# Side-chain requirements of a nanobody designed against ribosomal protein uL24

## The sequences and the site

The target is bacterial large ribosomal subunit protein uL24: MGMRIKKDDTVKVISGEYKGKIGKVLKTLPKEGKVIIEGVNFTKRHQRPTNQYREGGIIEREAPIYACKVMVVCPNCDKPTRVGHKKLESGEKVRVCKKCGEIIDKV

The starting binder is a nanobody (VHH): QVQLQESGGGLVQAGGSLRLSCKASGIISSFSAITWYRQAPGKERELVALILSDGSSNTVDSVKGRFTISRDNVQNTVYLEMNNLKPEDTAVYYCNALLRSSRANYWGQGTQVTVSS

Co-folded model of the target and the binder:
Amino acid sequence: MGMRIKKDDTVKVISGEYKGKIGKVLKTLPKEGKVIIEGVNFTKRHQRPTNQYREGGIIEREAPIYACKVMVVCPNCDKPTRVGHKKLESGEKVRVCKKCGEIIDKV
Amino acid sequence: QVQLQESGGGLVQAGGSLRLSCKASGIISSFSAITWYRQAPGKERELVALILSDGSSNTVDSVKGRFTISRDNVQNTVYLEMNNLKPEDTAVYYCNALLRSSRANYWGQGTQVTVSS
């Protein structure tokens, strides 16, 4: 699955209920075409007490949204952008920003 | 070397205000994003607000209208203005900065905010 959005990308929601929200991608769900974005689409969940988090109860957690509703925010030019691809001299394929041309991925 | 220093925490009564600062060593425009998180005892760390280098920002719904994030490129500092504070805002507040060149995240040591009822 060659999703254009990866974990740890900064993304902007471009349509739907959460249009305009910006956040970091916590997880991608490629089979569903969805992503989970920090700070976006909270729903209530029951959390059981754990050794690390002893206060259980009803909490709010980010739920998936469709990836088609978001665009990657280029870390170089800070604009929402479509992504292209190129092959480095090392043979590694990386995403590039279609607005500024800079590499989006860590190299 | 990247270093972040939070300040401005303390004890405040409910309804009060605090201004947190996150000061970066080096030029703040080197960071693509600066984010405030908080962690209360016994709870997971949660997002509070973020700001991008172009000034675009948002806060989570639980603090919307009460907290404002801003940045000062001259002072290399990001601020979190916290108004109408409530006991549930009690937590250690951390800033996180994403370095543009390496995509690495840097964390401050945290500053305690305590809101008494």

Residues are numbered sequentially along each chain, without an antibody numbering scheme. Every structure here is a computer model, and every effect on binding is a prediction from evaluating those models, with nothing measured.

The site spans strands and loops of the target. At the start, the binder's CDR2 covers target Ile22 and reaches Asp78, while CDR1 and CDR3 meet the loop carrying Pro75, Asn76 and Asp78. CDR3 also extends to target Ile103, Ile104 and Lys106, and the framework engages target Lys21, Glu38, Gln47, Tyr53 and Arg61. Each trial mutates the running best and is compared with it.

## Trial 1: S56E

S56E, in CDR2, is predicted to boost binding. The binder's Ser56 only grazes target Ile22, whereas Glu56 lies against it and forms a salt bridge with target Lys12. Glutamate probably suits this spot because its methylene groups can cover a hydrophobic neighbor while its carboxylate reaches a positive charge. The variant becomes the running best.

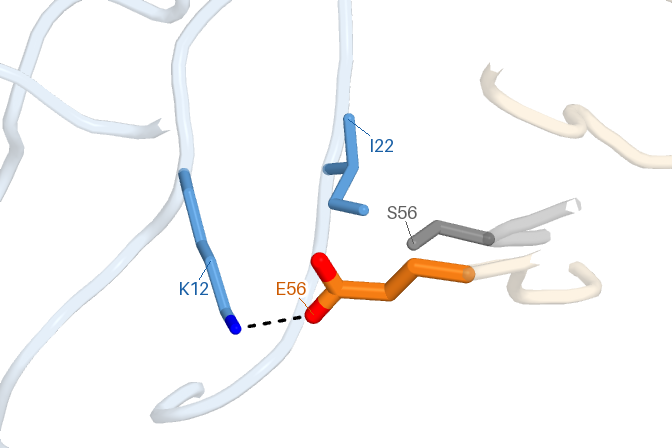
S56E beside target Lys12 and Ile22, with the old side chain gray, the new one orange and target residues blue. In every panel, a dashed line is a polar contact in that particular model; some don't hold up in repeat predictions, and the text doesn't count them.

## Trial 2: L98K and A104E

Together, the CDR3 mutations L98K and A104E leave the ranking about the same. Neither original residue has a persistent contact with the target. Lys98 gains a hydrogen bond to the backbone of target Asp8, and Glu104 brushes target Lys106 without forming a salt bridge. These gains may be too small to matter, or one mutation may offset the other. Neither is kept.

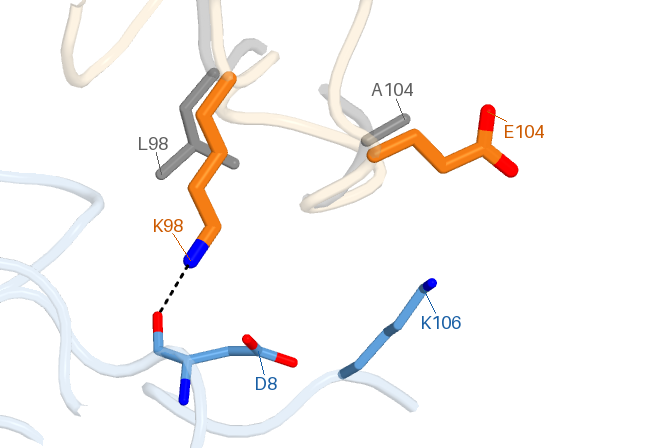
L98K and A104E, shown with target Asp8 and Lys106.

## Trial 3: F31Y and N58L

F31Y in CDR1, combined with N58L in CDR2, ranks far worse. The binder's Phe31 has only a marginal contact with target Asp78, but Asn58 hydrogen-bonds to the backbone of target Ile22, which a leucine side chain cannot do. That loss is a plausible cause, although the variant cannot be placed reliably on the target and the tyrosine may contribute.

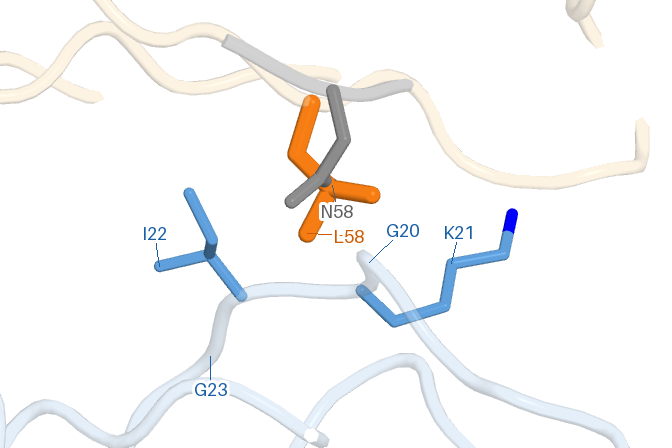
N58L laid onto the earlier design's pose, near target Gly20, Lys21, Ile22 and Gly23.

## Trial 4: S32G and S102V

The calculation strongly disfavors S32G in CDR1 with S102V in CDR3. In the running best, Ser32 rests against target Pro75 and hydrogen-bonds to Asp78, and Gly32 maintains neither contact. Val102, like the serine it replaces, merely skims target Lys106. The contacts point toward position 32, where glycine might also loosen the loop, but the paired mutations cannot be separated.

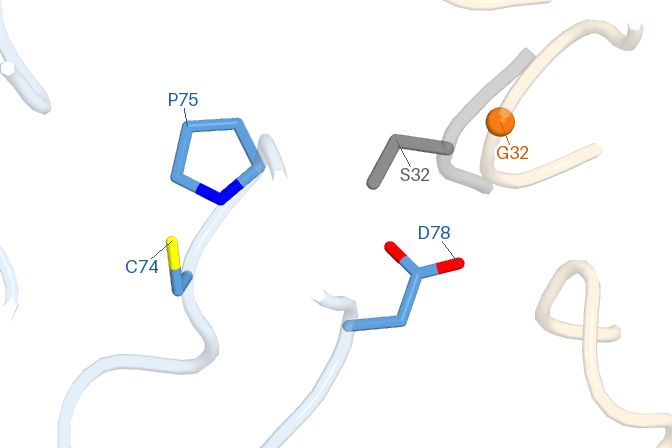
S32G with target Cys74, Pro75 and Asp78.

## Trial 5: R103G

R103G, in CDR3, is expected to hurt binding severely. The binder's Arg103 lies against target Pro75 and Lys106 and hydrogen-bonds to Asn76 and the backbone of Ile103 and Ile104. It thus bridges separate stretches of the target chain. Glycine has no side chain to span them, which likely explains why the model finds no dependable binding arrangement.

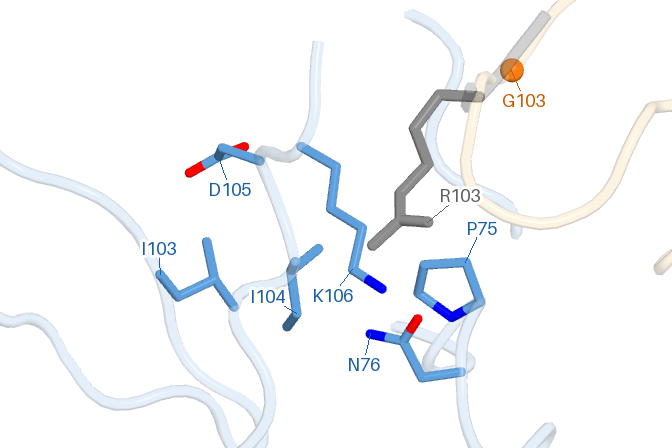
R103G with target Pro75, Asn76 and the stretch from Ile103 to Lys106.

## Trial 6: R100N

Another CDR3 mutation, R100N, ranks far worse. The binder's Arg100 donates hydrogen bonds to the backbone of target Pro75 and Asn76 and forms a salt bridge with Asp78. Asparagine can also donate hydrogen bonds, but it is shorter and uncharged, and the variant's placement is uncertain. Polarity alone appears insufficient for this acidic loop.

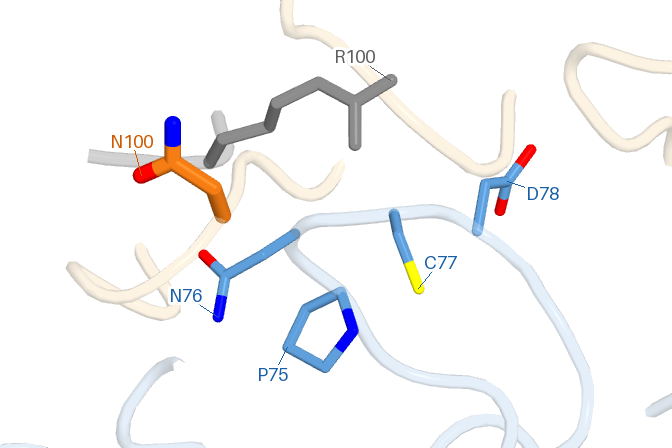
R100N beside target Pro75, Asn76, Cys77 and Asp78.

## Trial 7: S32T and R103T

S32T and R103T together are predicted to diminish binding greatly, and their contacts cannot be modelled with confidence. Threonine preserves the hydroxyl that binder Ser32 offers to target Asp78, while adding a methyl group near Pro75. At binder position 103, it is probably too short to reproduce arginine's bonds to the target backbone. Since removing that arginine is damaging by itself, the trial says little about Thr32.

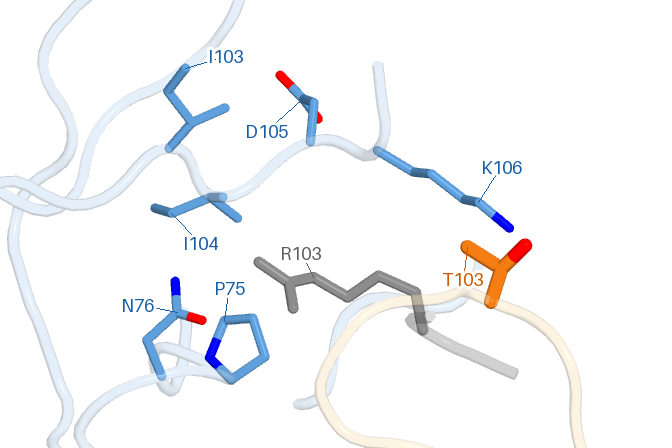
R103T with target Pro75, Asn76, Ile103, Ile104, Asp105 and Lys106.

## Trial 8: F31K and S32N

The adjacent CDR1 mutations F31K and S32N rank far worse, and the variant has no well-defined position on the target. Lysine could in principle pair with target Asp78, but it replaces a ring that may support the binder's own loop. Asparagine may be too bulky where serine meets target Pro75. Both explanations remain conjectures.

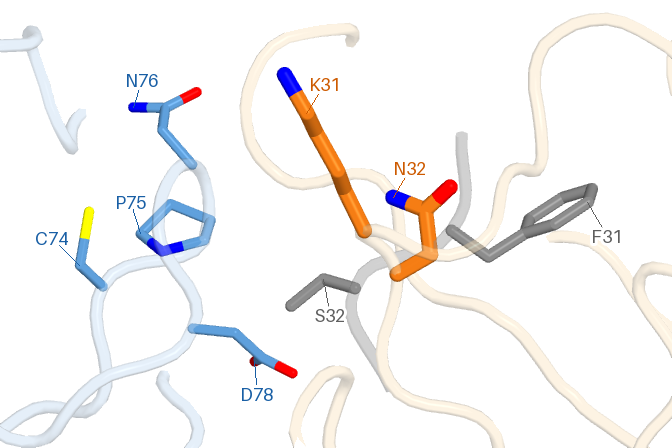
F31K and S32N near target Cys74, Pro75, Asn76 and Asp78.

## Trial 9: S32V and R103L

S32V with R103L is heavily disfavored by the calculation. Both original side chains contact target Pro75, a surface that could suit hydrophobic replacements. However, valine cannot supply serine's hydrogen bond to target Asp78, nor can leucine supply arginine's bonds to Asn76 and the backbone of Ile103 and Ile104. No trustworthy complex emerges, and the loss of arginine may suffice to explain this.

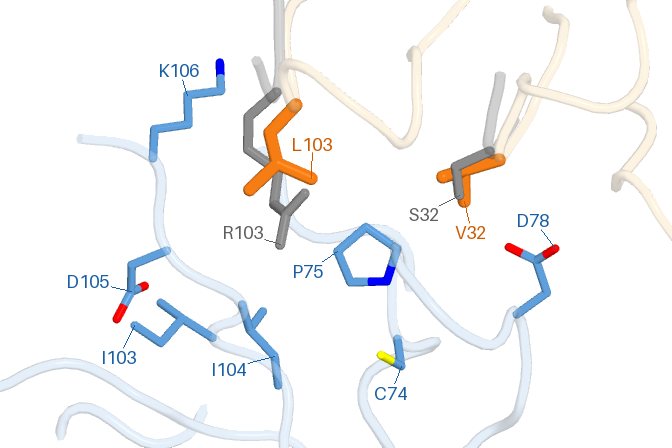
S32V and R103L with target Cys74, Pro75, Asp78 and Ile103 through Lys106.

## Trial 10: S32A and R103G

Combining S32A with R103G is expected to hurt considerably. Alanine removes the hydroxyl directed at target Asp78, and glycine removes the side chain linking target Pro75 and Asn76 to Ile103 and Ile104. The binding geometry is again unresolved. Because R103G alone has a similar outcome, tolerance for Ala32 remains unknown.

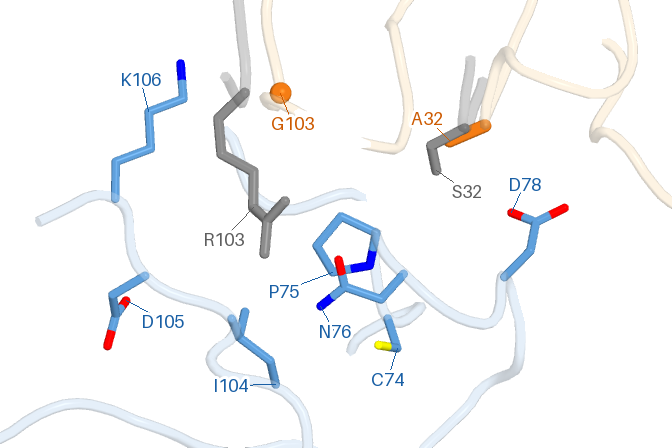
S32A and R103G with target Cys74, Pro75, Asn76, Asp78 and Ile104 through Lys106.

## Trial 11: S53G and A104D

S53G in CDR2, together with A104D in CDR3, is favored by the calculation. The binder's Ser53 hydrogen-bonds to target Asp78 through both side chain and backbone, whereas Gly53 only grazes it. Its neighbors gain contacts, however: binder Leu52 now meets target Val73, and binder Asp54 settles against Asp78. Meanwhile, Asp104 forms a salt bridge with target Lys106, where alanine has no lasting contact.

Glycine may let CDR2 sit closer, and aspartate achieves a charge pairing that glutamate does not in trial 2. Neither mutation is tested alone, so the gain belongs to the pair. Both join S56E in the running best.

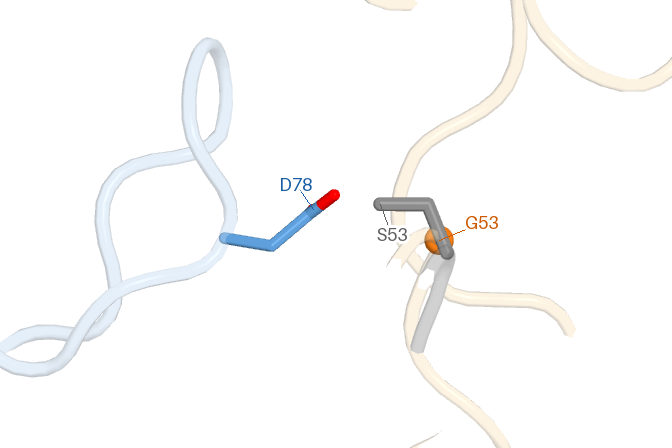
S53G beside target Asp78.

## Trial 12: L98R and R100F

L98R and R100F, both in CDR3, are predicted to diminish binding sharply. In the running best, Leu98 makes only light contact with target Pro75, while Arg100 binds the backbone of Pro75 and Asn76 and pairs with Asp78. Phenylalanine offers neither charge nor side-chain hydrogen bonds. The variant cannot be positioned reliably, and the nearby new arginine apparently does not compensate, although its own effect is unknown.

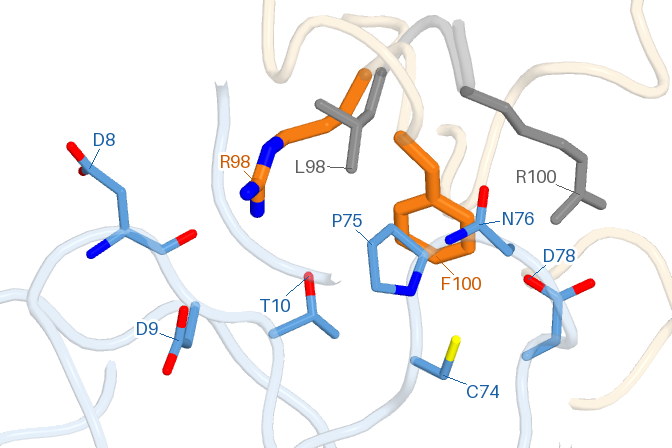
L98R and R100F laid onto the earlier design's pose, with target Asp8 to Thr10, Cys74 to Asn76, and Asp78.

## Trial 13: D54N

D54N, in CDR2, ranks about level with the running best. Asn54 retains the aspartate's close contact and main-chain hydrogen bond with target Asp78, and adds a bond to that residue's backbone. Elsewhere, binder Ser32 loses its bond to Asp78 and binder Leu52 loses contact with target Val73. These changes may cancel any benefit of removing a negative charge beside an acid. Asp54 stays.

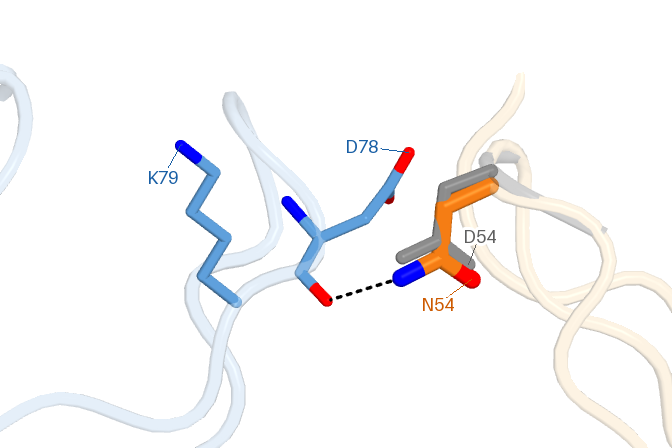
D54N with target Asp78 and Lys79.

## Trial 14: G53L and D104W

G53L in CDR2 with D104W in CDR3 ranks far worse. Leu53 contacts target Asp78 no more closely than glycine does, and Trp104 trades the salt bridge with target Lys106 for a glancing contact. The packing of binder Leu52 against Val73 and binder Asp54 against Asp78 also disappears. The contacts gained in trial 11 are thus undone, perhaps through crowding, lost charge pairing or both.

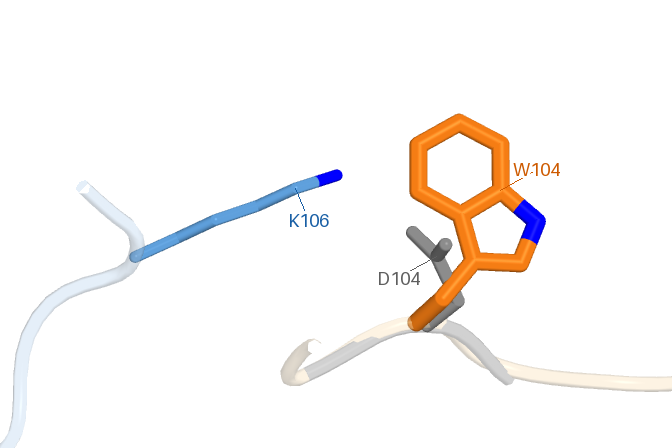
D104W beside target Lys106.

## Trial 15: R103S

The calculation strongly disfavors the CDR3 mutation R103S. Serine still lies against target Lys106, but lacks arginine's contact with Pro75 and its hydrogen bonds to Asn76, Ile103 and Ile104. The bond from binder Ser32 to Asp78 and the contact between binder Leu52 and Val73 are also lost. As with glycine, the likely problem is insufficient reach and hydrogen-bonding capacity.

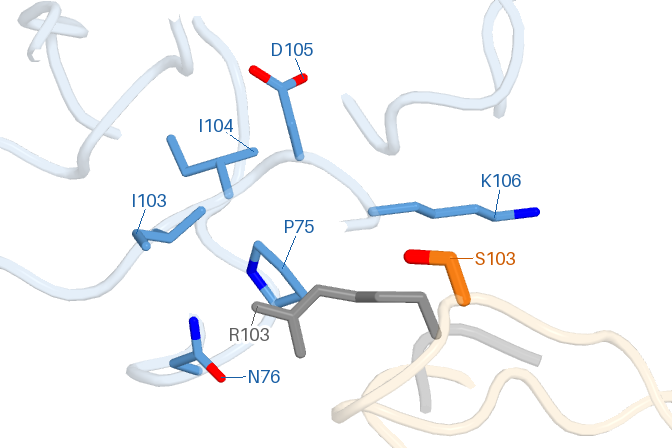
R103S with target Pro75, Asn76 and Ile103 through Lys106.

## Trial 16: N105D

N105D, in CDR3, is expected to make little difference and is not retained. Neither side chain holds a contact with the target, so the added charge has no evident partner. Binder Ser32 loses its hydrogen bond to target Asp78, suggesting, as in trial 13, that this bond is dispensable.

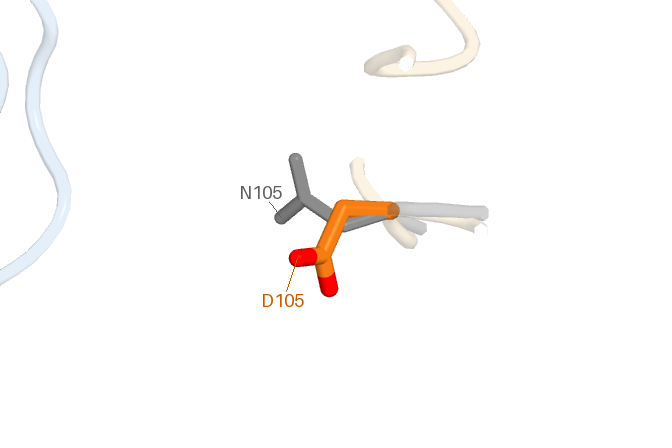
N105D, with no target residue close enough to be drawn.

## Trial 17: S102T

S102T, in CDR3, leaves predicted binding essentially unchanged. Serine and threonine both just brush target Lys106, so the extra methyl group appears to add nothing useful. The running best keeps Ser102.

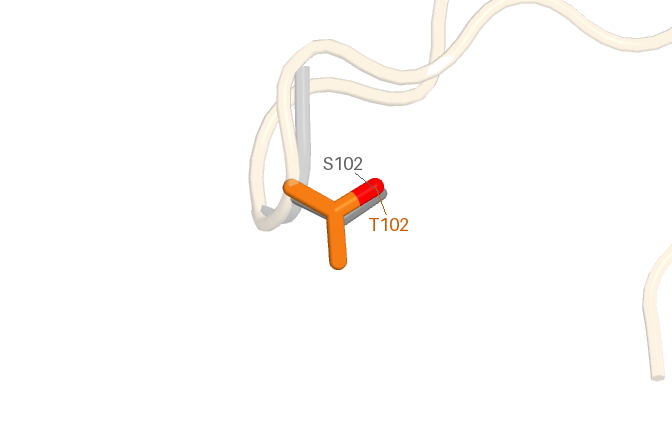
S102T, with no target residue near enough to be shown.

## The resulting design and what the target prefers

The best design overall comes from trial 11 and carries S53G, S56E and A104D. It ranks far better than the starting nanobody, and its interface is predicted with confidence.

Its sequence is: QVQLQESGGGLVQAGGSLRLSCKASGIISSFSAITWYRQAPGKERELVALILGDGESNTVDSVKGRFTISRDNVQNTVYLEMNNLKPEDTAVYYCNALLRSSRDNYWGQGTQVTVSS

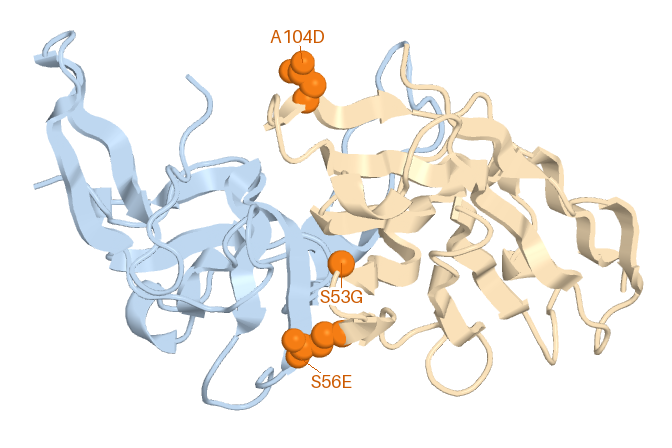
The final complex, with the target pale blue, the binder pale orange and side chains that differ from the start as orange spheres.

The predictions most clearly favor arginine at binder positions 100 and 103. Arg100 complements target Asp78 and the neighboring backbone, while Arg103 links Pro75 and Asn76 to the stretch around Ile104. Every variant lacking either ranks far worse, and single mutations establish the importance of each.

Acidic side chains are favored where they reach a target lysine: Glu56 at Lys12 and, in combination with Gly53, Asp104 at Lys106. The models also support keeping the small Ser32 against target Pro75 and Asn58 at the backbone of Ile22, though neither is mutated alone. Binder Leu50 and Leu52 provide hydrophobic cover for Ile22. In the framework, Tyr37 and Leu47 meet target Glu38, Glu44 pairs with Arg61, and Asp61 pairs with Lys21, but these contacts are untested.

Conservative changes at binder positions 54, 102 and 105 appear tolerated without benefit. The predictions argue against shortening or neutralizing either key arginine, placing bulky hydrophobic residues at both 53 and 104, and expecting gains from a charge that has no partner within reach.